# A nanobody against an actinomycete acyl dehydratase

A glycine, with no side chain to shield its backbone, lies in a loop at the nanobody's binding site on this acyl dehydratase from Actinomycetes. Hydrophobic residues flank it, and a second loop carrying a phenylalanine and a proline lies nearby. All structures and binding outcomes here are computed, and none comes from an assay.

Target sequence: MTLDTQTYAVTRADLVAYAEASGDHNPIHQDEDVARSVGLPGVIAHGMYTMALAARAVATWFPGAEVVSLGCKFTSPVVVPAEGAVDVVVAGEVKSSEDGLTTVALTVTSAGQKVLGMPKAVVRADG

Starting nanobody: EVQLVESGGGVVQPGGSLRLSCVASRIDFDLILAAWYRQTPGNQRDWLATILLDDYESYADSVKGRFTVSRDNAKNTVYLQMNSLRPEDTALYYCRDVIHFYWGQGTLVTVSS

The two are predicted to dock like this:
């Protein structure tokens, strides 16, 4: 079963706010010159921020359900432009639903590239 | 505390090849965003290559086509394969964890006739 795709716009200001909330002040997330100096194509989103967007998509699809697990690897960076936004697109497919547990295979992309590797969520439905 | 340990340096003739390795001292430490640098006496460290897990790689123009960065996730080890080596590649080579700001102590590569 294919779930409604969720699209999240990500800006440099979002990353600044996330850095303050998380305490992760690595300059690769705010300073373009530093990011490029270490071989990145520009300022990138925190990997955990991208995970949080995936979690938000799951909560949207399964309101009130408990997220039992959400696992993935980071693959390609989410490059966030100096002005405007970049989209992070979260697609989901229900793979199984048994014994009150639903397994969702996720596909998370930005600028046409997968940014999380094999993301998968397991939720416990409340009814 | 985590230390990065480089190995694989040595003496090689021009046109030769070496493969450098970088491993973290703790098994529970993930080296997610790694970079290779080199340094000659009297100069700052020069960036060479960066790898984000398996999918993103980038290279300095000076080494494109000759050097390849890779990783073995099961061993949590990052590699730098250096081919077609030239005398100007002689340097101390460093591995860096860009996320946690760790550096290794370096491994010496000498390219000489």
């Amino acid at each position: 079963m294919t779930l409604d795709t969720q699209t999240y716009a990500v800006t440099r200001a979002d990353l600044v706010a996330y850095a303050e909330a998380s305490g992760d002040h690595n300059p690769i997330h705010q300073d373009e010159d530093v990011a490029r100096s270490v071989g990145l194509p520009g300022v990138i989103a925190h990997g955990m921020y991208t995970m949080a967007l995936a979690a938000r998509a799951v909560a949207t699809w399964f309101p009130g359900a408990e997220v039992v697990s959400l696992g993935c690897k980071f693959t390609s960076p989410v490059v966030v432009p100096a002005e405007g936004a970049v989209d992070v697109v979260v697609a989901g497919e229900v793979k199984s639903s048994e014994d009150g547990l639903t397994t969702v295979a996720l596909t998370v992309t930005s600028a046409g590239q997968k940014v999380l590797g094999m993301p998968k969520a397991v939720v416990r439905a409340d009814g | 505390e985590v230390q990065l340990v480089e190995s694989g340096g040595g003496v090689v003739q021009p046109g030769g090849s070496l493969r450098l390795s970088c491993v973290a001292s703790r098994i529970d430490f993930d080296l997610i965003l790694a970079a290779w640098y080199r340094q000659t006496p009297g100069n700052q460290r020069d960036w060479l290559a960066t790898i984000l897990l398996d999918d993103y790689e980038s290279y300095a123009d000076s080494v494109k086509g000759r050097f390849t960065v890779s990783r073995d996730n099961a061993k949590n080890t990052v590699y730098l394969q250096m081919n077609s080596l030239r005398p100007e590649d002689t340097a101390l080579y460093y591995c860096r964890d860009v996320i946690h700001f760790y550096w290794g102590q370096g491994t010496l590569v000498t390219v000489s006739s």

Residues are numbered sequentially along each chain, not by an antibody scheme. The nanobody's CDR2 spans the target's Val38–Pro41 and Lys73–Pro77 stretches, while CDR3 meets target Asn26 and Ile28. Every mutation is in the nanobody, and each mutant is compared with the parent sequence, meaning the best design up to that point.

## 1. Leu53→Met and Asp55→His

In CDR2, Leu53 rests against target Lys73 and Phe74, and Asp55 against target Thr75. With both replaced, predicted affinity rises, and the mutant becomes the parent sequence.

Met53 touches only Phe74, His55 stays on Thr75, and the nanobody's Tyr56 loses contact with target Leu40. These thinner contacts do not explain the gain, and neither mutation can be credited alone.

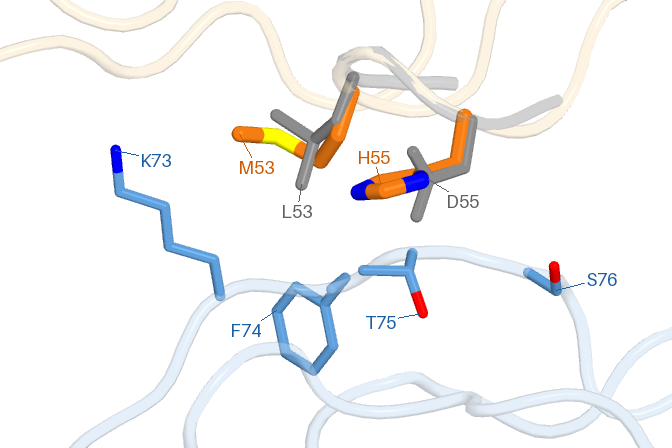
Leu53→Met and Asp55→His beside target Lys73, Phe74, Thr75 and Ser76, with old side chains in gray, new ones in orange and target residues in blue. Here and below, any dashes link polar atoms that lie close in one sampled model; the text counts only contacts that most of the models share.

## 2. Met53→Gly

Met53 leans on target Phe74, and glycine removes its side chain altogether. The mutant is predicted to bind more tightly, so Gly53 is carried forward.

Gly53 only grazes Phe74 and Thr75, but its neighbors gain backbone-to-backbone hydrogen bonds: Asp54 with target Phe74, and His55 with target Thr75. Tyr56 regains target Leu40, while Leu52 leaves Thr75. Glycine's small size and flexibility probably let CDR2 settle close enough to pair with the target's main chain.

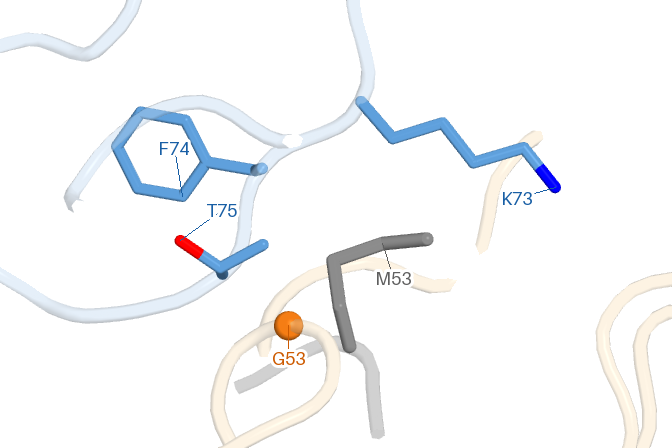
Met53→Gly with target Lys73, Phe74 and Thr75.

## 3. Asp54→Glu

Asp54 of CDR2 touches target Thr75 and bonds to Phe74 backbone to backbone. Lengthening the acid by one carbon leaves predicted binding unchanged, and the parent sequence stands.

Glu54 keeps both interactions and also reaches target Lys73, though without a salt bridge. The useful part of this position seems to be its backbone.

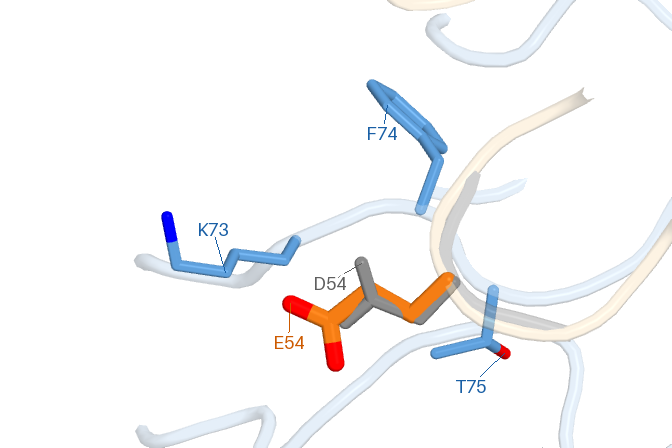
Asp54→Glu next to target Lys73, Phe74 and Thr75.

## 4. Leu52→Gly and Ile99→Tyr

Leu52 in CDR2 lies against target Pro77, and Ile99 in CDR3 makes a backbone hydrogen bond to target Asn26. The modelled interface deteriorates sharply in this double mutant, which is dropped.

The nanobody shifts position. Tyr99 keeps the Asn26 bond and reaches target His29 and Ile44, while Gly52 merely brushes target Thr75. Asp54 and His55 lose their backbone pairing, although Gly53 picks up a bond to Thr75. Either the loss of leucine's support or the bulk of tyrosine could be displacing CDR2.

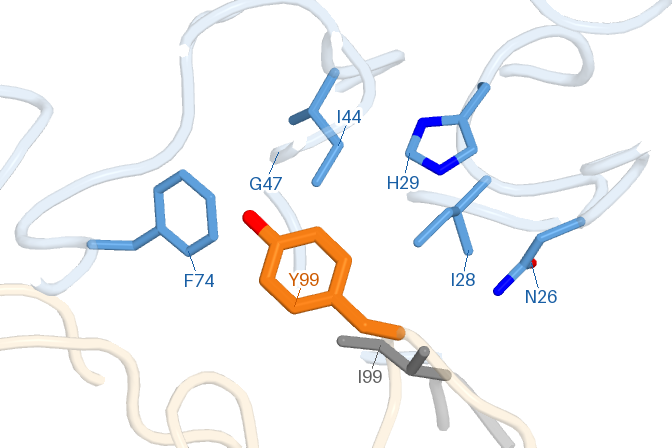
Ile99→Tyr among target Asn26, Ile28, His29, Ile44, Gly47 and Phe74.

## 5. Phe101→Glu

The CDR3 ring of Phe101 sits against target Asn26. With glutamate in its place, predicted affinity holds steady, and the parent sequence keeps phenylalanine.

Glu101 makes only glancing contact with Asn26. An aromatic ring against a small polar side chain apparently contributes little here.

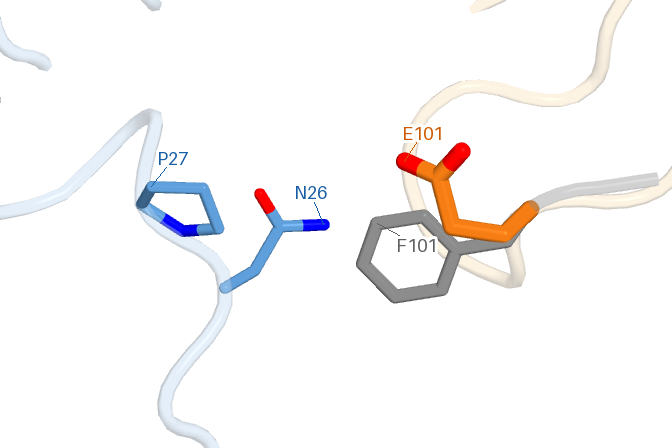
Phe101→Glu near target Asn26 and Pro27.

## 6. Tyr56→Phe

Tyr56 of CDR2 nestles against target Leu40, Pro41 and Pro77 and hydrogen-bonds to the backbone of target Gly39. Removing its hydroxyl makes no real difference to predicted binding, and tyrosine stays.

Phe56 gives up the hydrogen bond but keeps the nonpolar contacts. This suggests that the ring does most of the work, as aromatic faces often do against prolines.

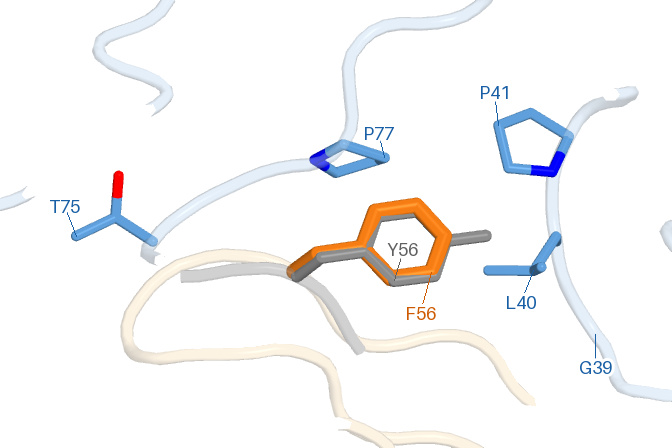
Tyr56→Phe with target Gly39, Leu40, Pro41, Thr75 and Pro77.

## 7. Tyr56→His

The same tyrosine, bonded to target Gly39 and lying against Leu40, Pro41 and Pro77, now becomes histidine. By the model, this mutant is far less likely to bind, and it is set aside.

His56 retains the Gly39 bond and both prolines but no longer reaches Leu40. Its smaller, more polar ring is probably a poor match for this hydrophobic patch. Taken with Phe56, the result suggests that a large nonpolar ring matters more than the hydrogen bond.

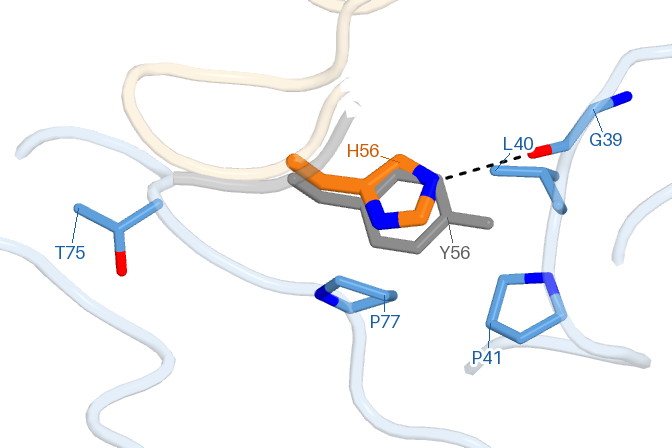
Tyr56→His with target Gly39, Leu40, Pro41, Thr75 and Pro77.

## 8. Leu52→Phe

Leu52 touches only Pro77 on the target. Phenylalanine here improves predicted binding and joins Gly53 and His55 in the parent sequence.

Phe52 keeps Pro77 and adds target Ile44, Phe74 and Ser76. The larger ring appears to fill a mostly hydrophobic space between the two target loops that leucine leaves partly empty.

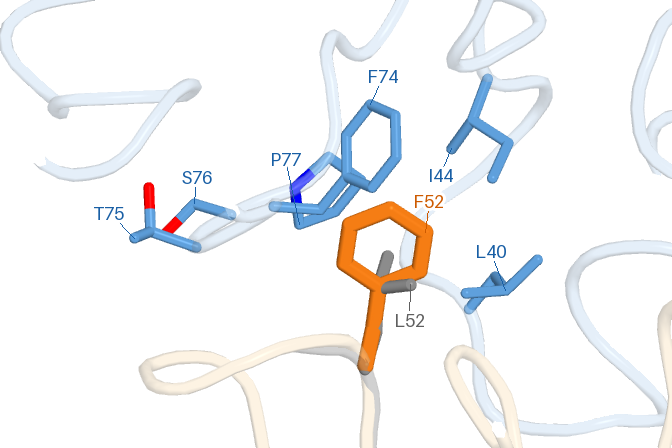
Leu52→Phe amid target Leu40, Ile44, Phe74, Thr75, Ser76 and Pro77.

## 9. Asp54→Gln

In the new parent sequence, Asp54 pairs its backbone with both target Phe74 and Thr75, and also lies against Thr75. The glutamine mutant is predicted to bind about as well and is not adopted.

Gln54 reproduces all of these contacts. The negative charge therefore seems dispensable, even with target Lys73 nearby.

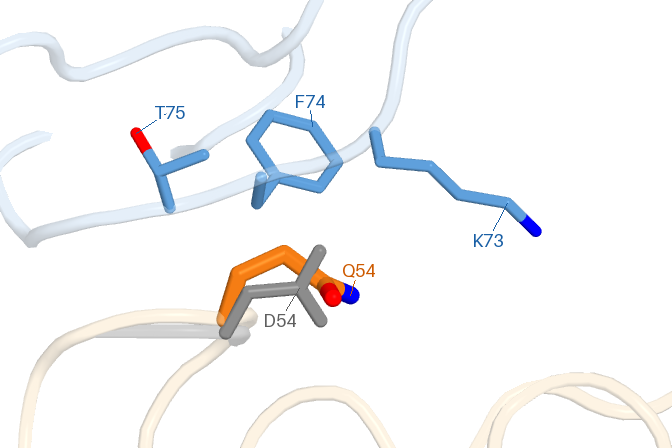
Asp54→Gln beside target Lys73, Phe74 and Thr75.

## 10. Leu33→Phe

Leu33, in CDR1, meets target Leu40. Predicted affinity falls when it is enlarged to phenylalanine, so leucine remains.

Phe33 holds on to Leu40 and adds target Ile28, while the nanobody's Thr50 loses its packing against target Gly39. The rigid ring may crowd a spot that leucine already fits. An extra hydrophobic contact is not necessarily a gain.

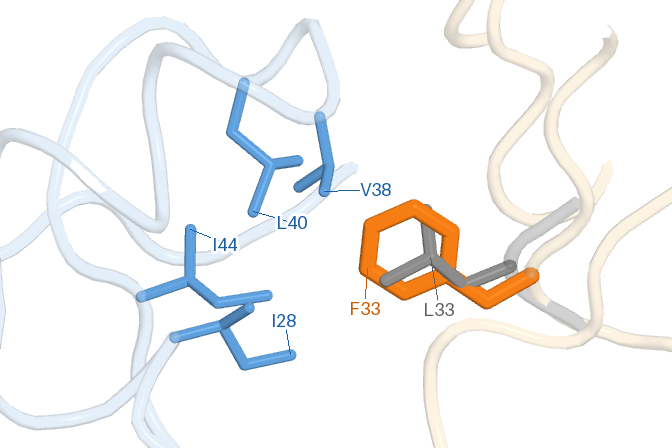
Leu33→Phe with target Ile28, Val38, Leu40 and Ile44.

## 11. Ile99→Asn

Ile99 engages target Asn26 through a backbone hydrogen bond. Swapping in polar asparagine leaves the modelled interface about as good as before, and the parent sequence is retained.

Asn99 makes the same bond, which needs no particular side chain. The nanobody's Asp54 loses its backbone bond to target Thr75 at no evident cost.

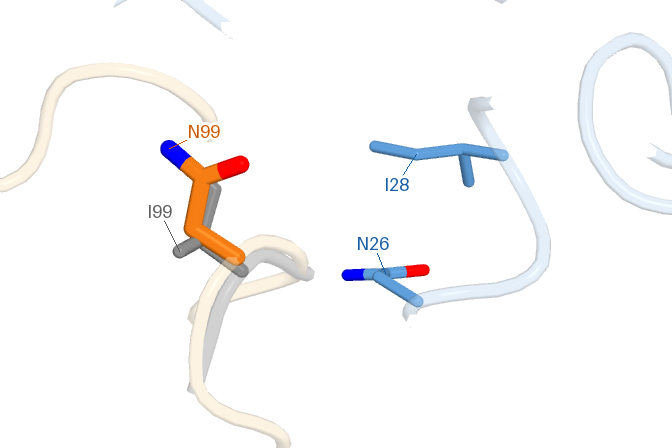
Ile99→Asn near target Asn26 and Ile28.

## 12. Asp54→Leu

Asp54, paired with the backbone of target Phe74 and Thr75, is this time replaced by a hydrophobic residue. Predicted binding is unchanged, and aspartate is kept.

Leu54 preserves the pairing and the contact with Thr75. A salt bridge appears between the nanobody's Asp30 and target Lys73, without net benefit. Acid, amide and hydrocarbon side chains all serve at position 54, as expected of a main-chain interaction.

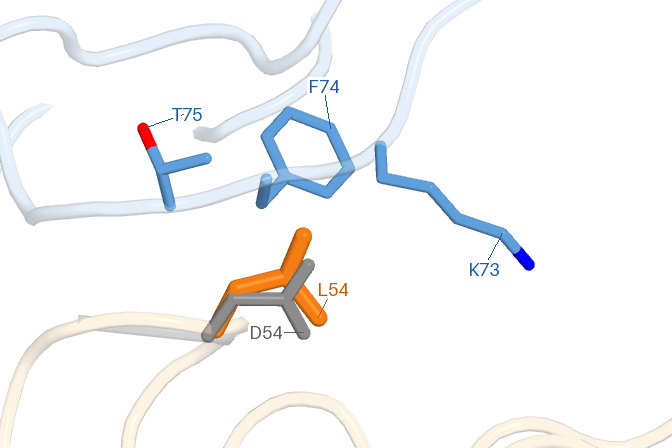
Asp54→Leu beside target Lys73, Phe74 and Thr75.

## 13. His55→Gln and Val98→Trp

His55 rests on target Thr75 and pairs with its backbone. Val98, in CDR3, touches target Ile28 and Val38 and makes a backbone bond to Asn26. Together the mutations neither raise nor lower predicted affinity appreciably, and they are not carried forward.

Gln55 behaves like histidine, while Trp98 keeps Asn26 and Val38 but trades Ile28 for target Val34. The nanobody's framework Trp47 gains a bond to the Val38 backbone, Thr50 loses its packing against target Gly39, and Ile99 loses its Asn26 bond. Gains and losses may simply cancel.

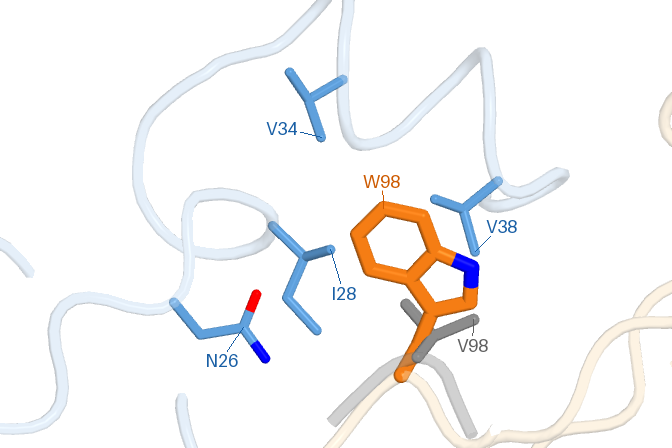
Val98→Trp with target Asn26, Ile28, Val34 and Val38.

## 14. Tyr56→Lys and Phe101→Gly

Tyr56 covers target Leu40, Pro41 and Pro77 and bonds to Gly39, while Phe101 touches target Asn26. This mutant is predicted to bind much more weakly and is discarded.

Lys56 leaves the patch to hydrogen-bond with target Gln113, and Gly101 has no lasting contact. The nanobody moves, with Phe52 slipping from target Phe74 and Ser76 toward Leu40, and Asp54 bonding to Ser76. Since position 101 tolerates glutamate and position 56 suffers with histidine, lysine is the likelier cause, though it is not tested alone.

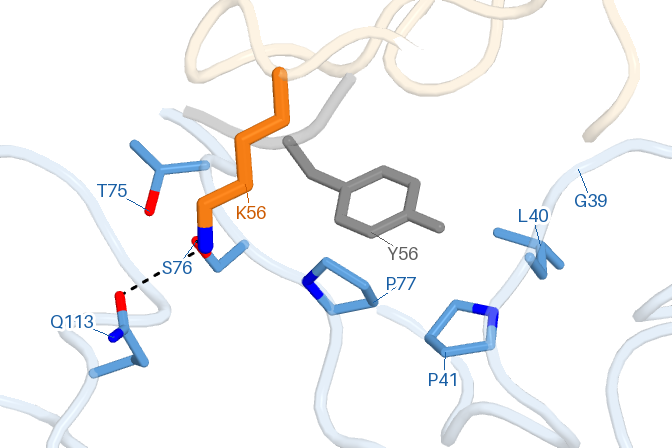
Tyr56→Lys with target Gly39, Leu40, Pro41, Thr75, Ser76, Pro77 and Gln113.

## 15. Phe101→Glu

Phe101, still against target Asn26, is changed to glutamate again, now with Phe52 present. The model finds the mutant about as likely to bind as the parent sequence, which stays in place.

Once more Glu101 scarcely reaches Asn26. The agreement across both backgrounds supports a peripheral role for this position.

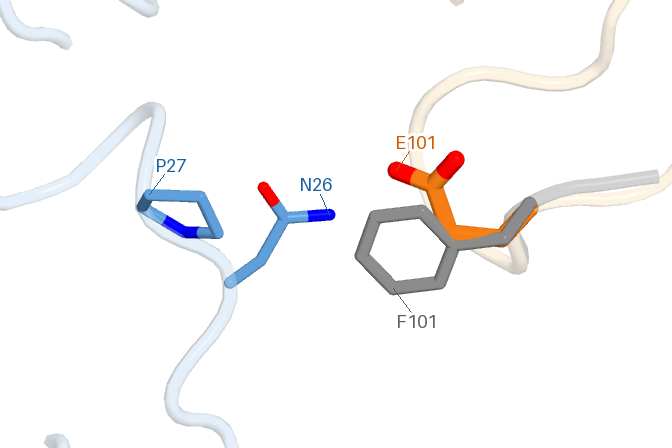
Phe101→Glu beside target Asn26 and Pro27.

## 16. Phe52→Asp and Tyr56→Ser

Phe52 contacts target Ile44, Phe74, Ser76 and Pro77, and Tyr56 spans target Gly39, Leu40, Pro41 and Pro77. With small polar residues at both positions, predicted affinity falls steeply, and the mutant is rejected.

The model cannot place the nanobody reliably, so no new contacts can be described. Removing both rings plausibly strips out the hydrophobic center of the interface, but their separate shares are unknown.

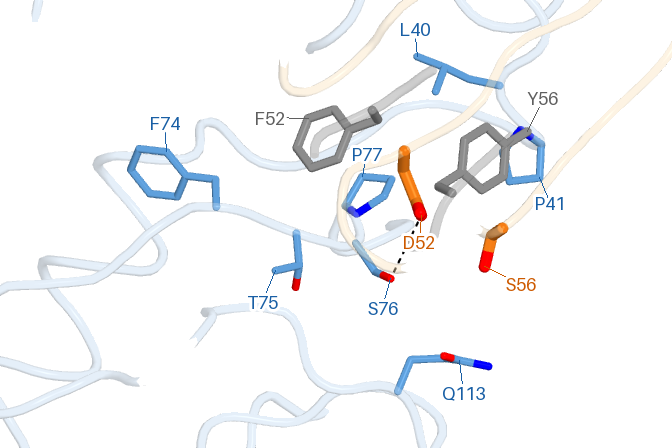
Phe52→Asp and Tyr56→Ser with target Leu40, Pro41, Phe74, Thr75, Ser76, Pro77 and Gln113.

## 17. Leu33→Tyr

Leu33, the CDR1 partner of target Leu40, becomes tyrosine. Predicted binding is greatly reduced, and leucine is kept.

Tyr33 abandons Leu40 for target Ile28 and Ile44, and the nanobody's Asp54 loses its packing against target Thr75. Both aromatics tried here seem too bulky. Tyrosine may fare worse because it also brings a hydroxyl into nonpolar surroundings.

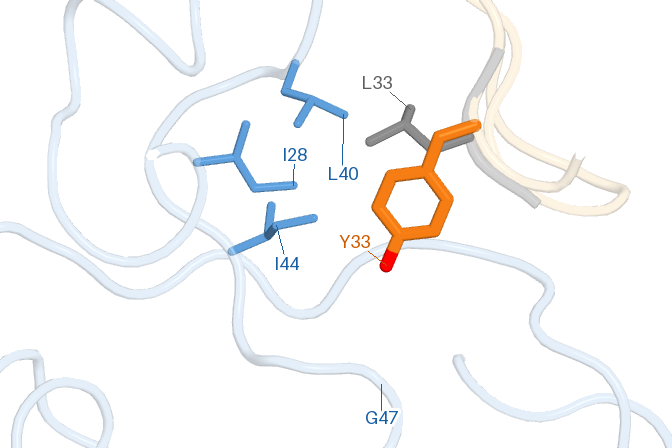
Leu33→Tyr among target Ile28, Leu40, Ile44 and Gly47.

## 18. Thr50→Ile and Tyr56→Asn

Thr50 of CDR2 hydrogen-bonds to the backbone of target Val38 and lies against Gly39. Tyr56 bonds to Gly39 and covers the Leu40, Pro41 and Pro77 patch. The double mutant is much less likely to bind, by the model, and goes no further.

No dependable binding position emerges. Isoleucine lacks threonine's hydroxyl, and asparagine lacks the ring, so either mutation could be responsible.

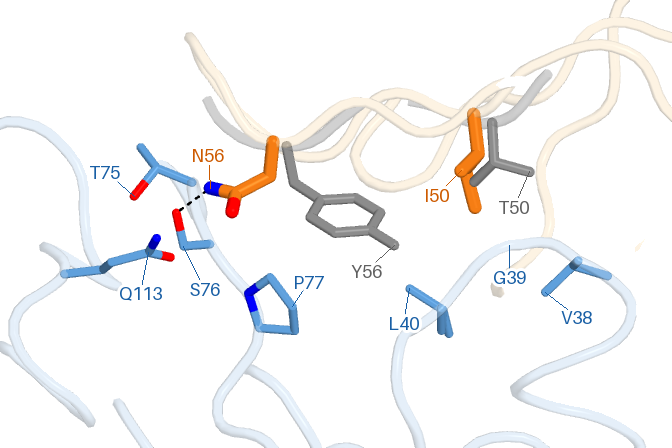
Thr50→Ile and Tyr56→Asn with target Val38, Gly39, Leu40, Thr75, Ser76, Pro77 and Gln113.

## 19. Thr50→Asp and Tyr56→Trp

Thr50 again gives up its place at target Val38 and Gly39, and Tyr56 its place by Leu40 and the prolines. The modelled interface deteriorates severely, leaving the parent sequence as it is.

The nanobody's placement is too uncertain to read contacts from. Aspartate may put a charge against backbone carbonyls, or tryptophan may be too large for the patch. This pair cannot distinguish the two.

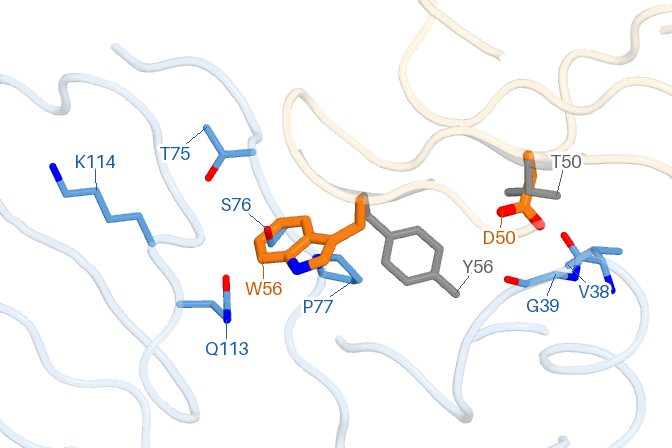
Thr50→Asp and Tyr56→Trp, laid onto the parent sequence's pose, with target Val38, Gly39, Thr75, Ser76, Pro77, Gln113 and Lys114.

## The resulting design

The best design overall is mutant 8, which differs from the start by Leu52→Phe, Leu53→Gly and Asp55→His, all in CDR2. It is predicted to bind far more tightly than the starting nanobody, and its interface is modelled with confidence.

Final sequence: EVQLVESGGGVVQPGGSLRLSCVASRIDFDLILAAWYRQTPGNQRDWLATIFGDHYESYADSVKGRFTVSRDNAKNTVYLQMNSLRPEDTALYYCRDVIHFYWGQGTLVTVSS

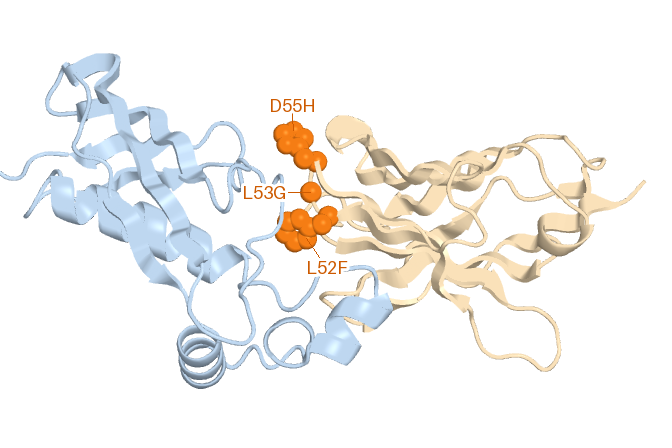
The whole final complex, with the target in pale blue, the nanobody in pale orange and the side chains that differ from the start as orange spheres.

## What this target wants

The predictions favor a pair of hydrophobic rings around target Pro77: phenylalanine at nanobody position 52, reaching Ile44 and Phe74, and tyrosine or phenylalanine at 56, covering Leu40 and Pro41. They also favor glycine at 53, which appears to let residues 54 and 55 pair with the backbone of target Phe74 and Thr75.

Leucine is preferred at 33, against target Leu40. Thr50 is prudent to keep, although it is only ever mutated alongside Tyr56. Trp47 and Ser58, which meet the target's Val38–Gly39 stretch, are untested. Positions 54 and 101 accept quite different side chains, position 99 accepts asparagine, and glutamine at 55 with tryptophan at 98 is tolerated as a pair.

The model argues against aromatics at 33 and against smaller polar or charged residues at 56. Both mutants that shrink position 52 also fare badly in prediction, though each carries a second mutation.